Researcher: The target is a DUF6593 domain-containing protein from an unclassified Peniophora.

Target sequence: MPHSKSSMRLTLSTPFLRDTELLDERTNKPVYSVSSSRFGKTTTIERAVEHETEEAETETIGTLHFGSIRSDRIAFREEKEKKVGNDYLCKVAGASEFSRQRSFVAGSGQKYEWRPVEDDWQLWQEGGYGPVAWSSAPSHDWQSGEHLVTSFEVDTHNVRSQDVDEIVVTFVYMQLRQERDIRKY

Starting nanobody, numbered sequentially along the chain: QVQLQESGGGLVQPGGSLRLSCAASGRTSPWEADGWFRQAPGKGREFVASIIWILGSTDYTDSVKGRFTISRDNAKNTMYLQMNNLKPEDTATYYCARSEFISVSNPPDGYDHWGQGTQVTVSS

Co-folded model of the target and the binder:
Amino acid sequence: MPHSKSSMRLTLSTPFLRDTELLDERTNKPVYSVSSSRFGKTTTIERAVEHETEEAETETIGTLHFGSIRSDRIAFREEKEKKVGNDYLCKVAGASEFSRQRSFVAGSGQKYEWRPVEDDWQLWQEGGYGPVAWSSAPSHDWQSGEHLVTSFEVDTHNVRSQDVDEIVVTFVYMQLRQERDIRKY
Amino acid sequence: QVQLQESGGGLVQPGGSLRLSCAASGRTSPWEADGWFRQAPGKGREFVASIIWILGSTDYTDSVKGRFTISRDNAKNTMYLQMNNLKPEDTATYYCARSEFISVSNPPDGYDHWGQGTQVTVSS
């Protein structure tokens, strides 16, 4: 992998993305938290505030709404929510009807595409030659029998800082949407 | 649009201290990497210190470890470099810099925005 030397890695405090923290691998400090409503219809993603010398604070950076009758929706901070499939995370042109690939244009103007690879997700940039973000699952956590995520990595050289929050929110969506589609509860 | 402004440079005796400031304007992301560089006459820009704000991850060049400390005042949107036990070899123009990527790099080509510099002179 041409860019394997330079990535930032977040590890999950629990392997269940719907209710977990994403921790900086180097320090084990929480960077993001993911929490879901009782039946999983709403998931909130919060980020730690950058200045630790003040009171501990978080900021909501995204809210996911999973529809049973209506389309899924994503709201970023205070922005008007986006309708998944129509406005945001659209099916990739030429992909089959059953494809899980989705594309979006980030606030920076950069176009991205989520691609499933086995049990993991990879994010690709338009004009890129490899993934710029990717998830990892444990190879041996057969005890739980559930879809697990152990880490999420971002290419530090090819991803603009302004896109990181959006990348995390869309990753959480892609993963949880997949989990709901194969739900065992 | 990011604009960076250094201040706090000056003349100091060996063993003395200075605190440099870097005021930023424009939008910020907690994933930004900021750094301090220095340049002595006739030399290239040398990495001094860096930080990724959301992570609190810092890095320092070996010659300043234990003497220099990078920090931030969130209320003022200002980064600081506290320089203690200054030596004549620390004499240089000091620059703050910001990367639009989450990369932290020793070479200056990983940084996208630069201040104009502030002079630090450690008198002999």

Modeller: All structures and effects here are computed, not measured by experiment.

Researcher: What do Ser29Phe in binder loop CDR1, with Ile54Leu and Ser57Leu in CDR2, do?

Modeller: They are predicted to improve binding, and this mutant becomes the baseline. Phe29 trades a hydrogen bond to target Ser161 for packing against target Gln162. Leu54 still meets target Val31 and Arg47, while Leu57 rests against target Arg26, which serine only grazes. Added nonpolar contact may outweigh the lost bonds, including one from binder Trp31 to target Asp165.

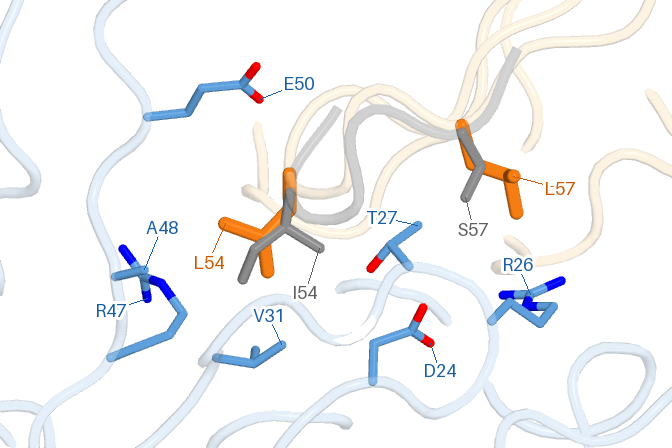
Ile54Leu and Ser57Leu near target Arg26, Val31 and Arg47, with old side chains gray, new ones orange and target residues blue. Dashes in these pictures mark polar contacts in a single prediction; only those that persist from model to model count as bonds in the text.

Researcher: What about Leu54Tyr, Leu55Arg and Leu57Ile, all in CDR2?

Modeller: That mutant scores far below the baseline. The binder shifts, with Tyr54 now at target Ser7, Met8 and Thr156, and Ile57 losing steady contact. Leu55's packing against target Asp24 gives way to an arginine near target Arg26, where the two positive charges probably repel.

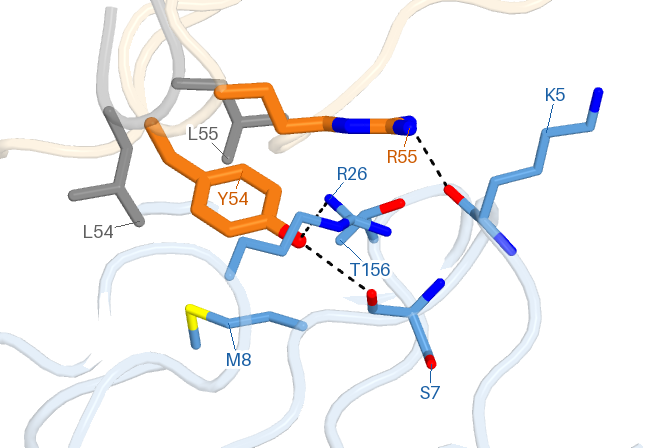
Leu54Tyr and Leu55Arg near target Ser7, Met8 and Arg26, with the old binder laid onto the new pose.

Researcher: And Phe29Arg with Leu54Phe?

Modeller: The pair is predicted to impair binding severely. Arg29 still touches target Gln162, while Phe54 keeps target Val31 but exchanges target Arg47 for Met8 and Asp24. The ring may fit less well than leucine, though the contacts don't clearly explain so large a drop.

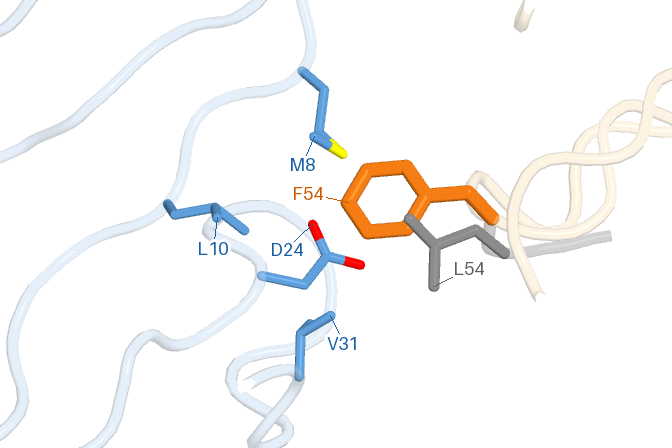
Leu54Phe beside target Met8, Asp24 and Val31, with the old binder laid onto the new pose.

Researcher: How does Phe29Tyr fare with Glu100Asp and Val104Leu in CDR3?

Modeller: It scores above the baseline, and all three substitutions carry forward. Tyr29, with its added hydroxyl, keeps the packing against target Gln162 and gains a hydrogen bond to it. The shorter Asp100 retains the salt bridge to target Arg160 and backbone pairing with target Ser161. Leu104 makes no consistent contact, and binder framework residue Asn74 gains a hydrogen bond to target Glu50. The new bonds plausibly help.

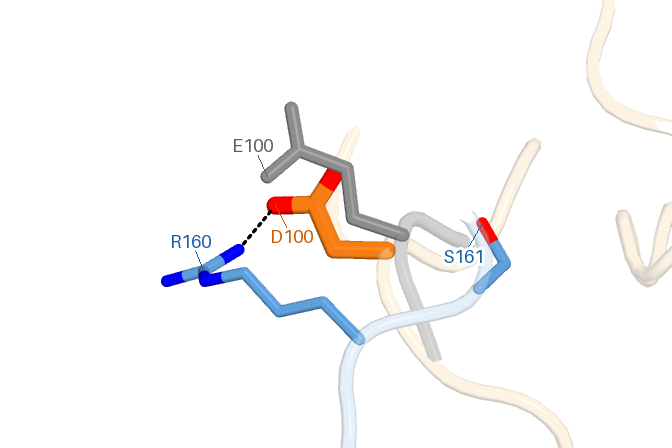
Glu100Asp beside target Arg160 and Ser161.

Researcher: What happens with Trp31Leu in CDR1 and Leu55Phe?

Modeller: They are predicted to impair binding greatly. The mutant cannot be placed reliably, so its contacts are unknown. In the baseline, Trp31 lies against target Met8, Val31, Tyr32, Ser161 and Val164 and hydrogen-bonds to that tyrosine, while Leu55 meets target Asp24 and Lys29. Leucine probably cannot fill tryptophan's space, but Phe55 may contribute too.

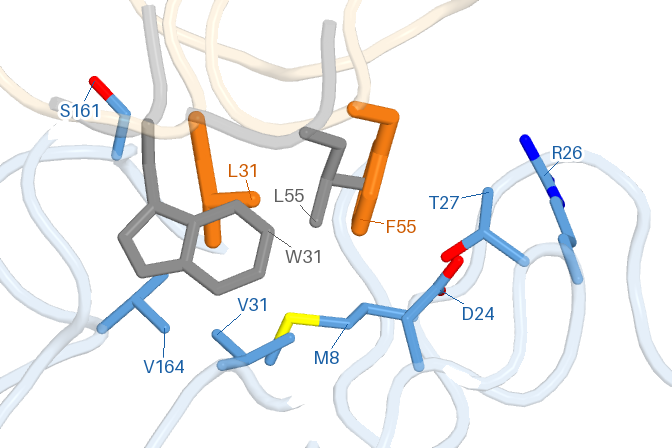
Trp31Leu and Leu55Phe with target Met8, Asp24, Val31 and Val164.

Researcher: And Tyr29Arg, Leu54Phe and Leu57His?

Modeller: Together they score far below the baseline. Arg29 loses the hydrogen bond to target Gln162, and Phe54 leaves target Val31 for Ala48. His57 bonds to target Asp24 but gives up target Thr27, and binder Leu55 loses its backbone bond to target Lys29. Arg29 and Phe54 again come together, so their effects cannot be separated.

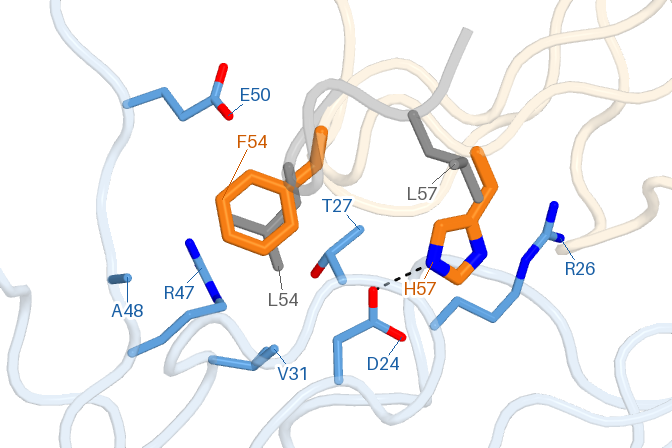
Leu54Phe and Leu57His near target Asp24, Arg26, Arg47 and Ala48.

Researcher: What about Arg27Tyr in CDR1, with Leu54Arg and Gly56Ser in CDR2?

Modeller: This combination is predicted to impair binding sharply, and it has no dependable placement. In the baseline, binder Arg27 has no regular partner and Gly56 only brushes target Lys29. Replacing Leu54 could put a positive charge beside target Arg47, but that is an inference from the old structure.

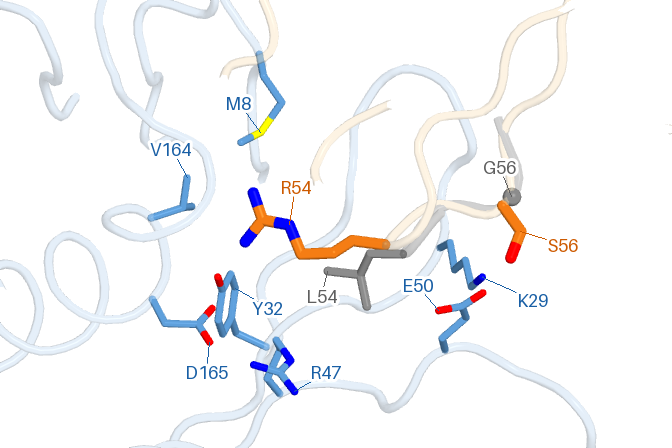
Leu54Arg and Gly56Ser near target Lys29, Arg47 and Glu50, with the mutant laid onto the earlier pose.

Researcher: How about Leu55Pro, with Asp100Gly and Phe101His in CDR3?

Modeller: The mutant scores far below the baseline. Gly100 loses the salt bridge to target Arg160, and His101 abandons phenylalanine's packing along target His157 to Arg160. Pro55 still touches target Asp24 but loses the backbone bond to target Lys29. The binder shifts and its Tyr29 and Trp31 lose hydrogen bonds, suggesting that the replaced residues help position the whole interface.

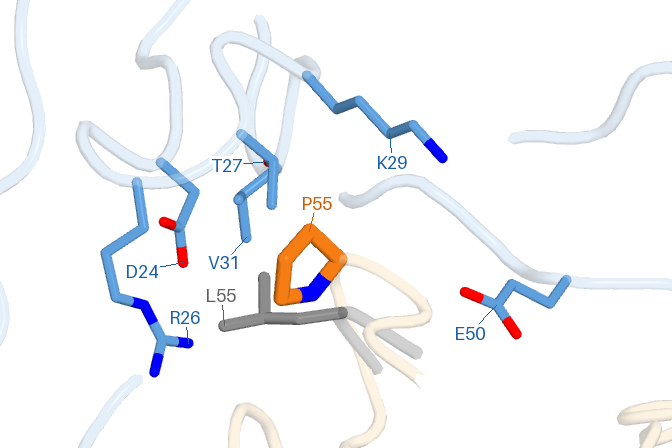
Leu55Pro beside target Asp24, Thr27 and Lys29.

Researcher: What do Arg27Ala, Leu55Ile and, in CDR3, Ile102Val do?

Modeller: They are predicted to impair binding greatly. Ala27, like the arginine, has no steady contact. Ile55 keeps target Asp24 but lacks the bond to target Lys29 here. Val102, one carbon smaller, touches target Met8 but no longer reaches target Val154 or Val164, perhaps leaving that hydrophobic patch underfilled.

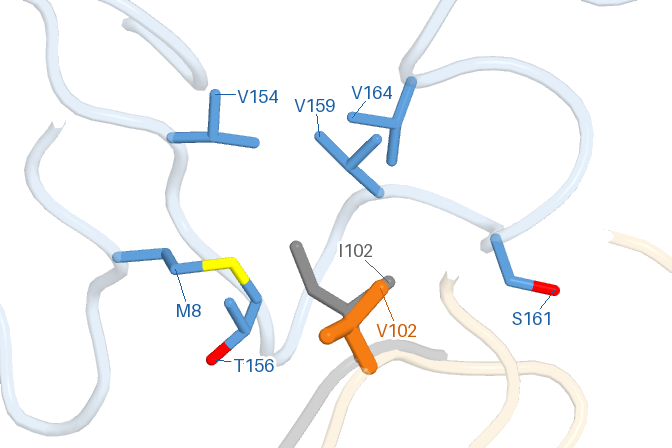
Ile102Val among target Met8, Val154, Thr156 and Val164.

Researcher: And Trp31Tyr, with Ile102Pro and Ser103Leu in CDR3?

Modeller: That set scores far below the baseline. Tyr31 keeps most of tryptophan's partners but misses target Val31, and Leu103 meets target Thr156 and His157 as serine does. Pro102 loses target Val154 and Val164, along with the backbone pairing to target Thr156. Proline has no backbone amide hydrogen to donate, which may explain that broken bond.

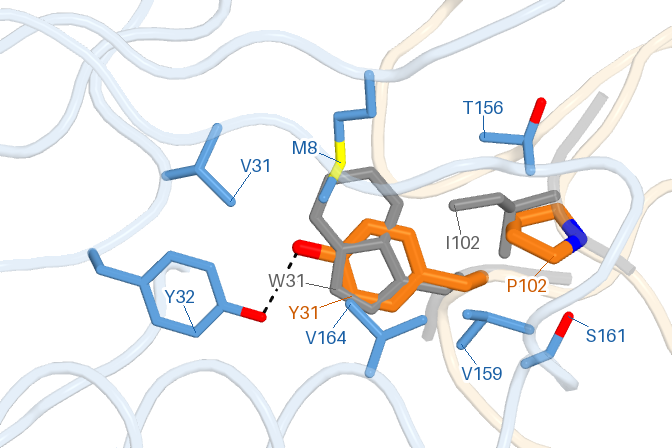
Trp31Tyr and Ile102Pro near target Val31, Tyr32, Thr156 and Val164.

Researcher: What comes of Asp100Trp, Phe101Tyr and Ser103Gly?

Modeller: These substitutions are predicted to impair binding severely. Tyr101 preserves the ring's contacts, while Gly103 only skims target Thr156. Trp100 keeps the backbone pairing with target Ser161 but merely lies against target Arg160. Losing the salt bridge is a plausible cost, since a neutral ring cannot balance arginine's charge.

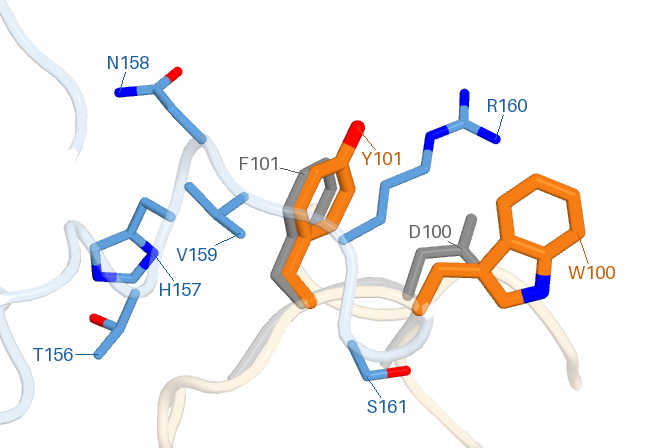
Phe101Tyr and Asp100Trp along target Thr156 to Ser161.

Researcher: And Glu32Phe in CDR1 with Phe101Ile?

Modeller: The pair scores far below the baseline. Binder position 32 hardly reaches target Ser161 either way. Ile101 keeps only target His157 from the stretch that phenylalanine covers, and binder Asp100 loses its salt bridge. A broad ring may both cover this target loop and steady the neighbouring acid.

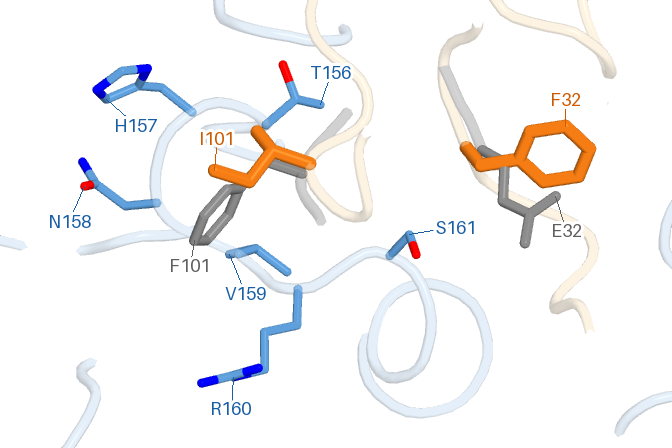
Phe101Ile and Glu32Phe with target His157, Arg160 and Ser161.

Researcher: What about Leu55Ile with Ser103Gly?

Modeller: This mutant is predicted to improve binding and becomes the baseline. Ile55 keeps target Asp24 and the backbone bond to target Lys29, and adds target Thr27. Gly103 gives up serine's packing, while binder Tyr29 gains contact with target Ser161. The added packing may help, though neither substitution is isolated. Their earlier poor showings probably reflect the substitutions that accompany them.

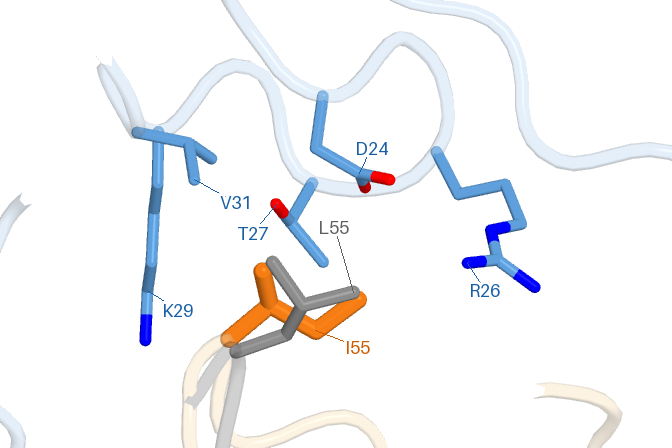
Leu55Ile beside target Asp24, Thr27 and Lys29.

Researcher: How do Pro30Ala in CDR1 and Leu54Ile compare?

Modeller: They score about level with the baseline, which stays unchanged. Ala30 touches target Arg47 as proline does, and Ile54 moves from target Val31 and Arg47 to Ala48 and Glu50. Similarly sized aliphatic side chains seem acceptable at binder position 54.

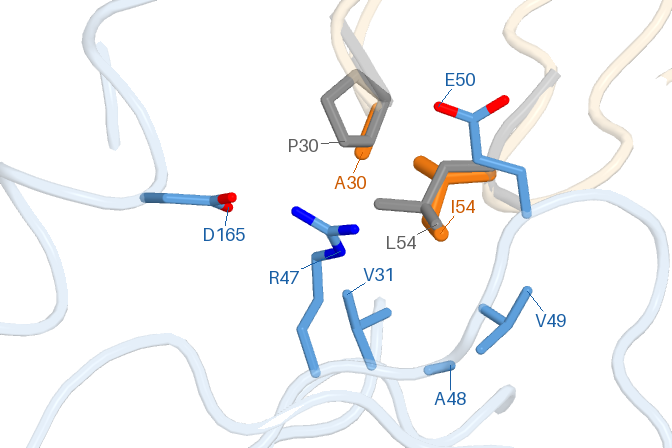
Leu54Ile and Pro30Ala near target Val31, Arg47, Ala48 and Glu50.

Researcher: And Trp31Tyr with Gly103Leu?

Modeller: The two are predicted to impair binding greatly, with no trustworthy pose to inspect. Tyrosine may underfill tryptophan's site around target Met8, Val31 and Val164, or leucine may crowd target Thr156. Both mutants with Tyr31 also carry Leu103, so either could be responsible.

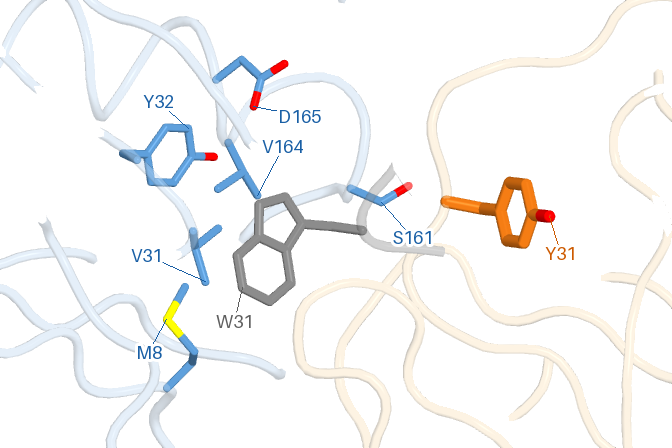
Trp31Tyr near target Met8, Val31, Tyr32 and Val164, with the mutant laid onto the earlier pose.

Researcher: What about Tyr29Ser, with Asp100Arg and Pro108Glu in CDR3?

Modeller: That mutant scores far below the baseline. Arg100 replaces the salt bridge with a like charge beside target Arg160, probably causing repulsion. Ser29 bonds to target Ser161 but loses target Gln162, and binder position 108 has no steady contact either way. The binder's CDR2 also loses contacts with target Thr27, Lys29 and Val31.

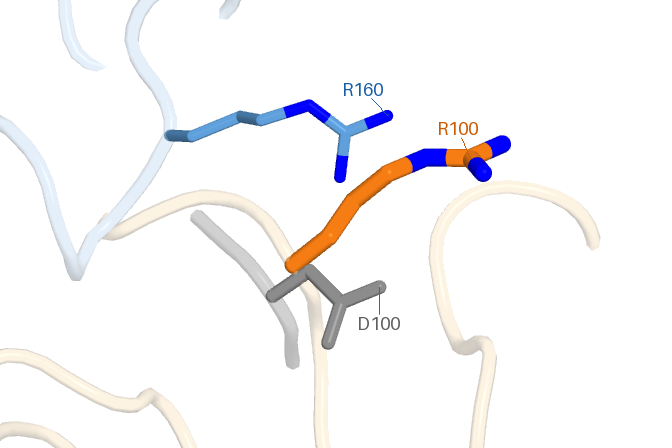
Asp100Arg beside target Arg160.

Researcher: Which design is best overall?

Modeller: The one carrying Ser29Tyr, Ile54Leu, Leu55Ile, Ser57Leu, Glu100Asp, Ser103Gly and Val104Leu. It scores far above the starting nanobody, and its interface is confidently predicted.

Its sequence: QVQLQESGGGLVQPGGSLRLSCAASGRTYPWEADGWFRQAPGKGREFVASIIWLIGLTDYTDSVKGRFTISRDNAKNTMYLQMNNLKPEDTATYYCARSDFIGLSNPPDGYDHWGQGTQVTVSS

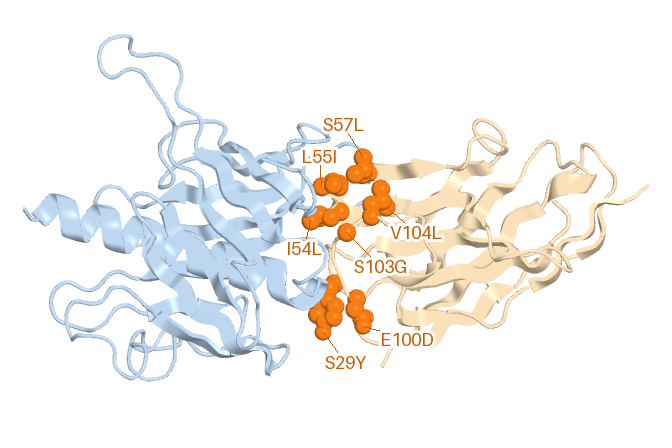
The whole final complex, with the target pale blue, the binder pale orange and side chains that differ from the start as orange spheres.

Researcher: What does this target want from a binder?

Modeller: Every mutant combines substitutions, so individual preferences are inferences. In CDR3, the predictions favor an acid at 100 facing target Arg160, phenylalanine at 101 along target His157 to Arg160, and isoleucine at 102 reaching target Val154 and Val164, with backbone bonds to target Thr156 and Ser161 intact. Glycine suffices at 103. In CDR1, they favor tryptophan at 31 against target Met8, Val31 and Val164, and tyrosine at 29 bonding to target Gln162.

In CDR2, they favor medium aliphatic side chains: leucine or isoleucine at 54 near target Val31 and Arg47, isoleucine at 55 against target Asp24 and Thr27, and leucine at 57 against target Arg26 and Thr27. Binder Trp53, Arg72 and Asn74 meet target Glu50, but no mutant varies them.

The predictions disfavor designs with arginine at binder positions 29, 54, 55 or 100, aromatic rings at 54 or 55, proline at 55 or 102, a neutral residue at 100, or smaller side chains at 31, 101 and 102.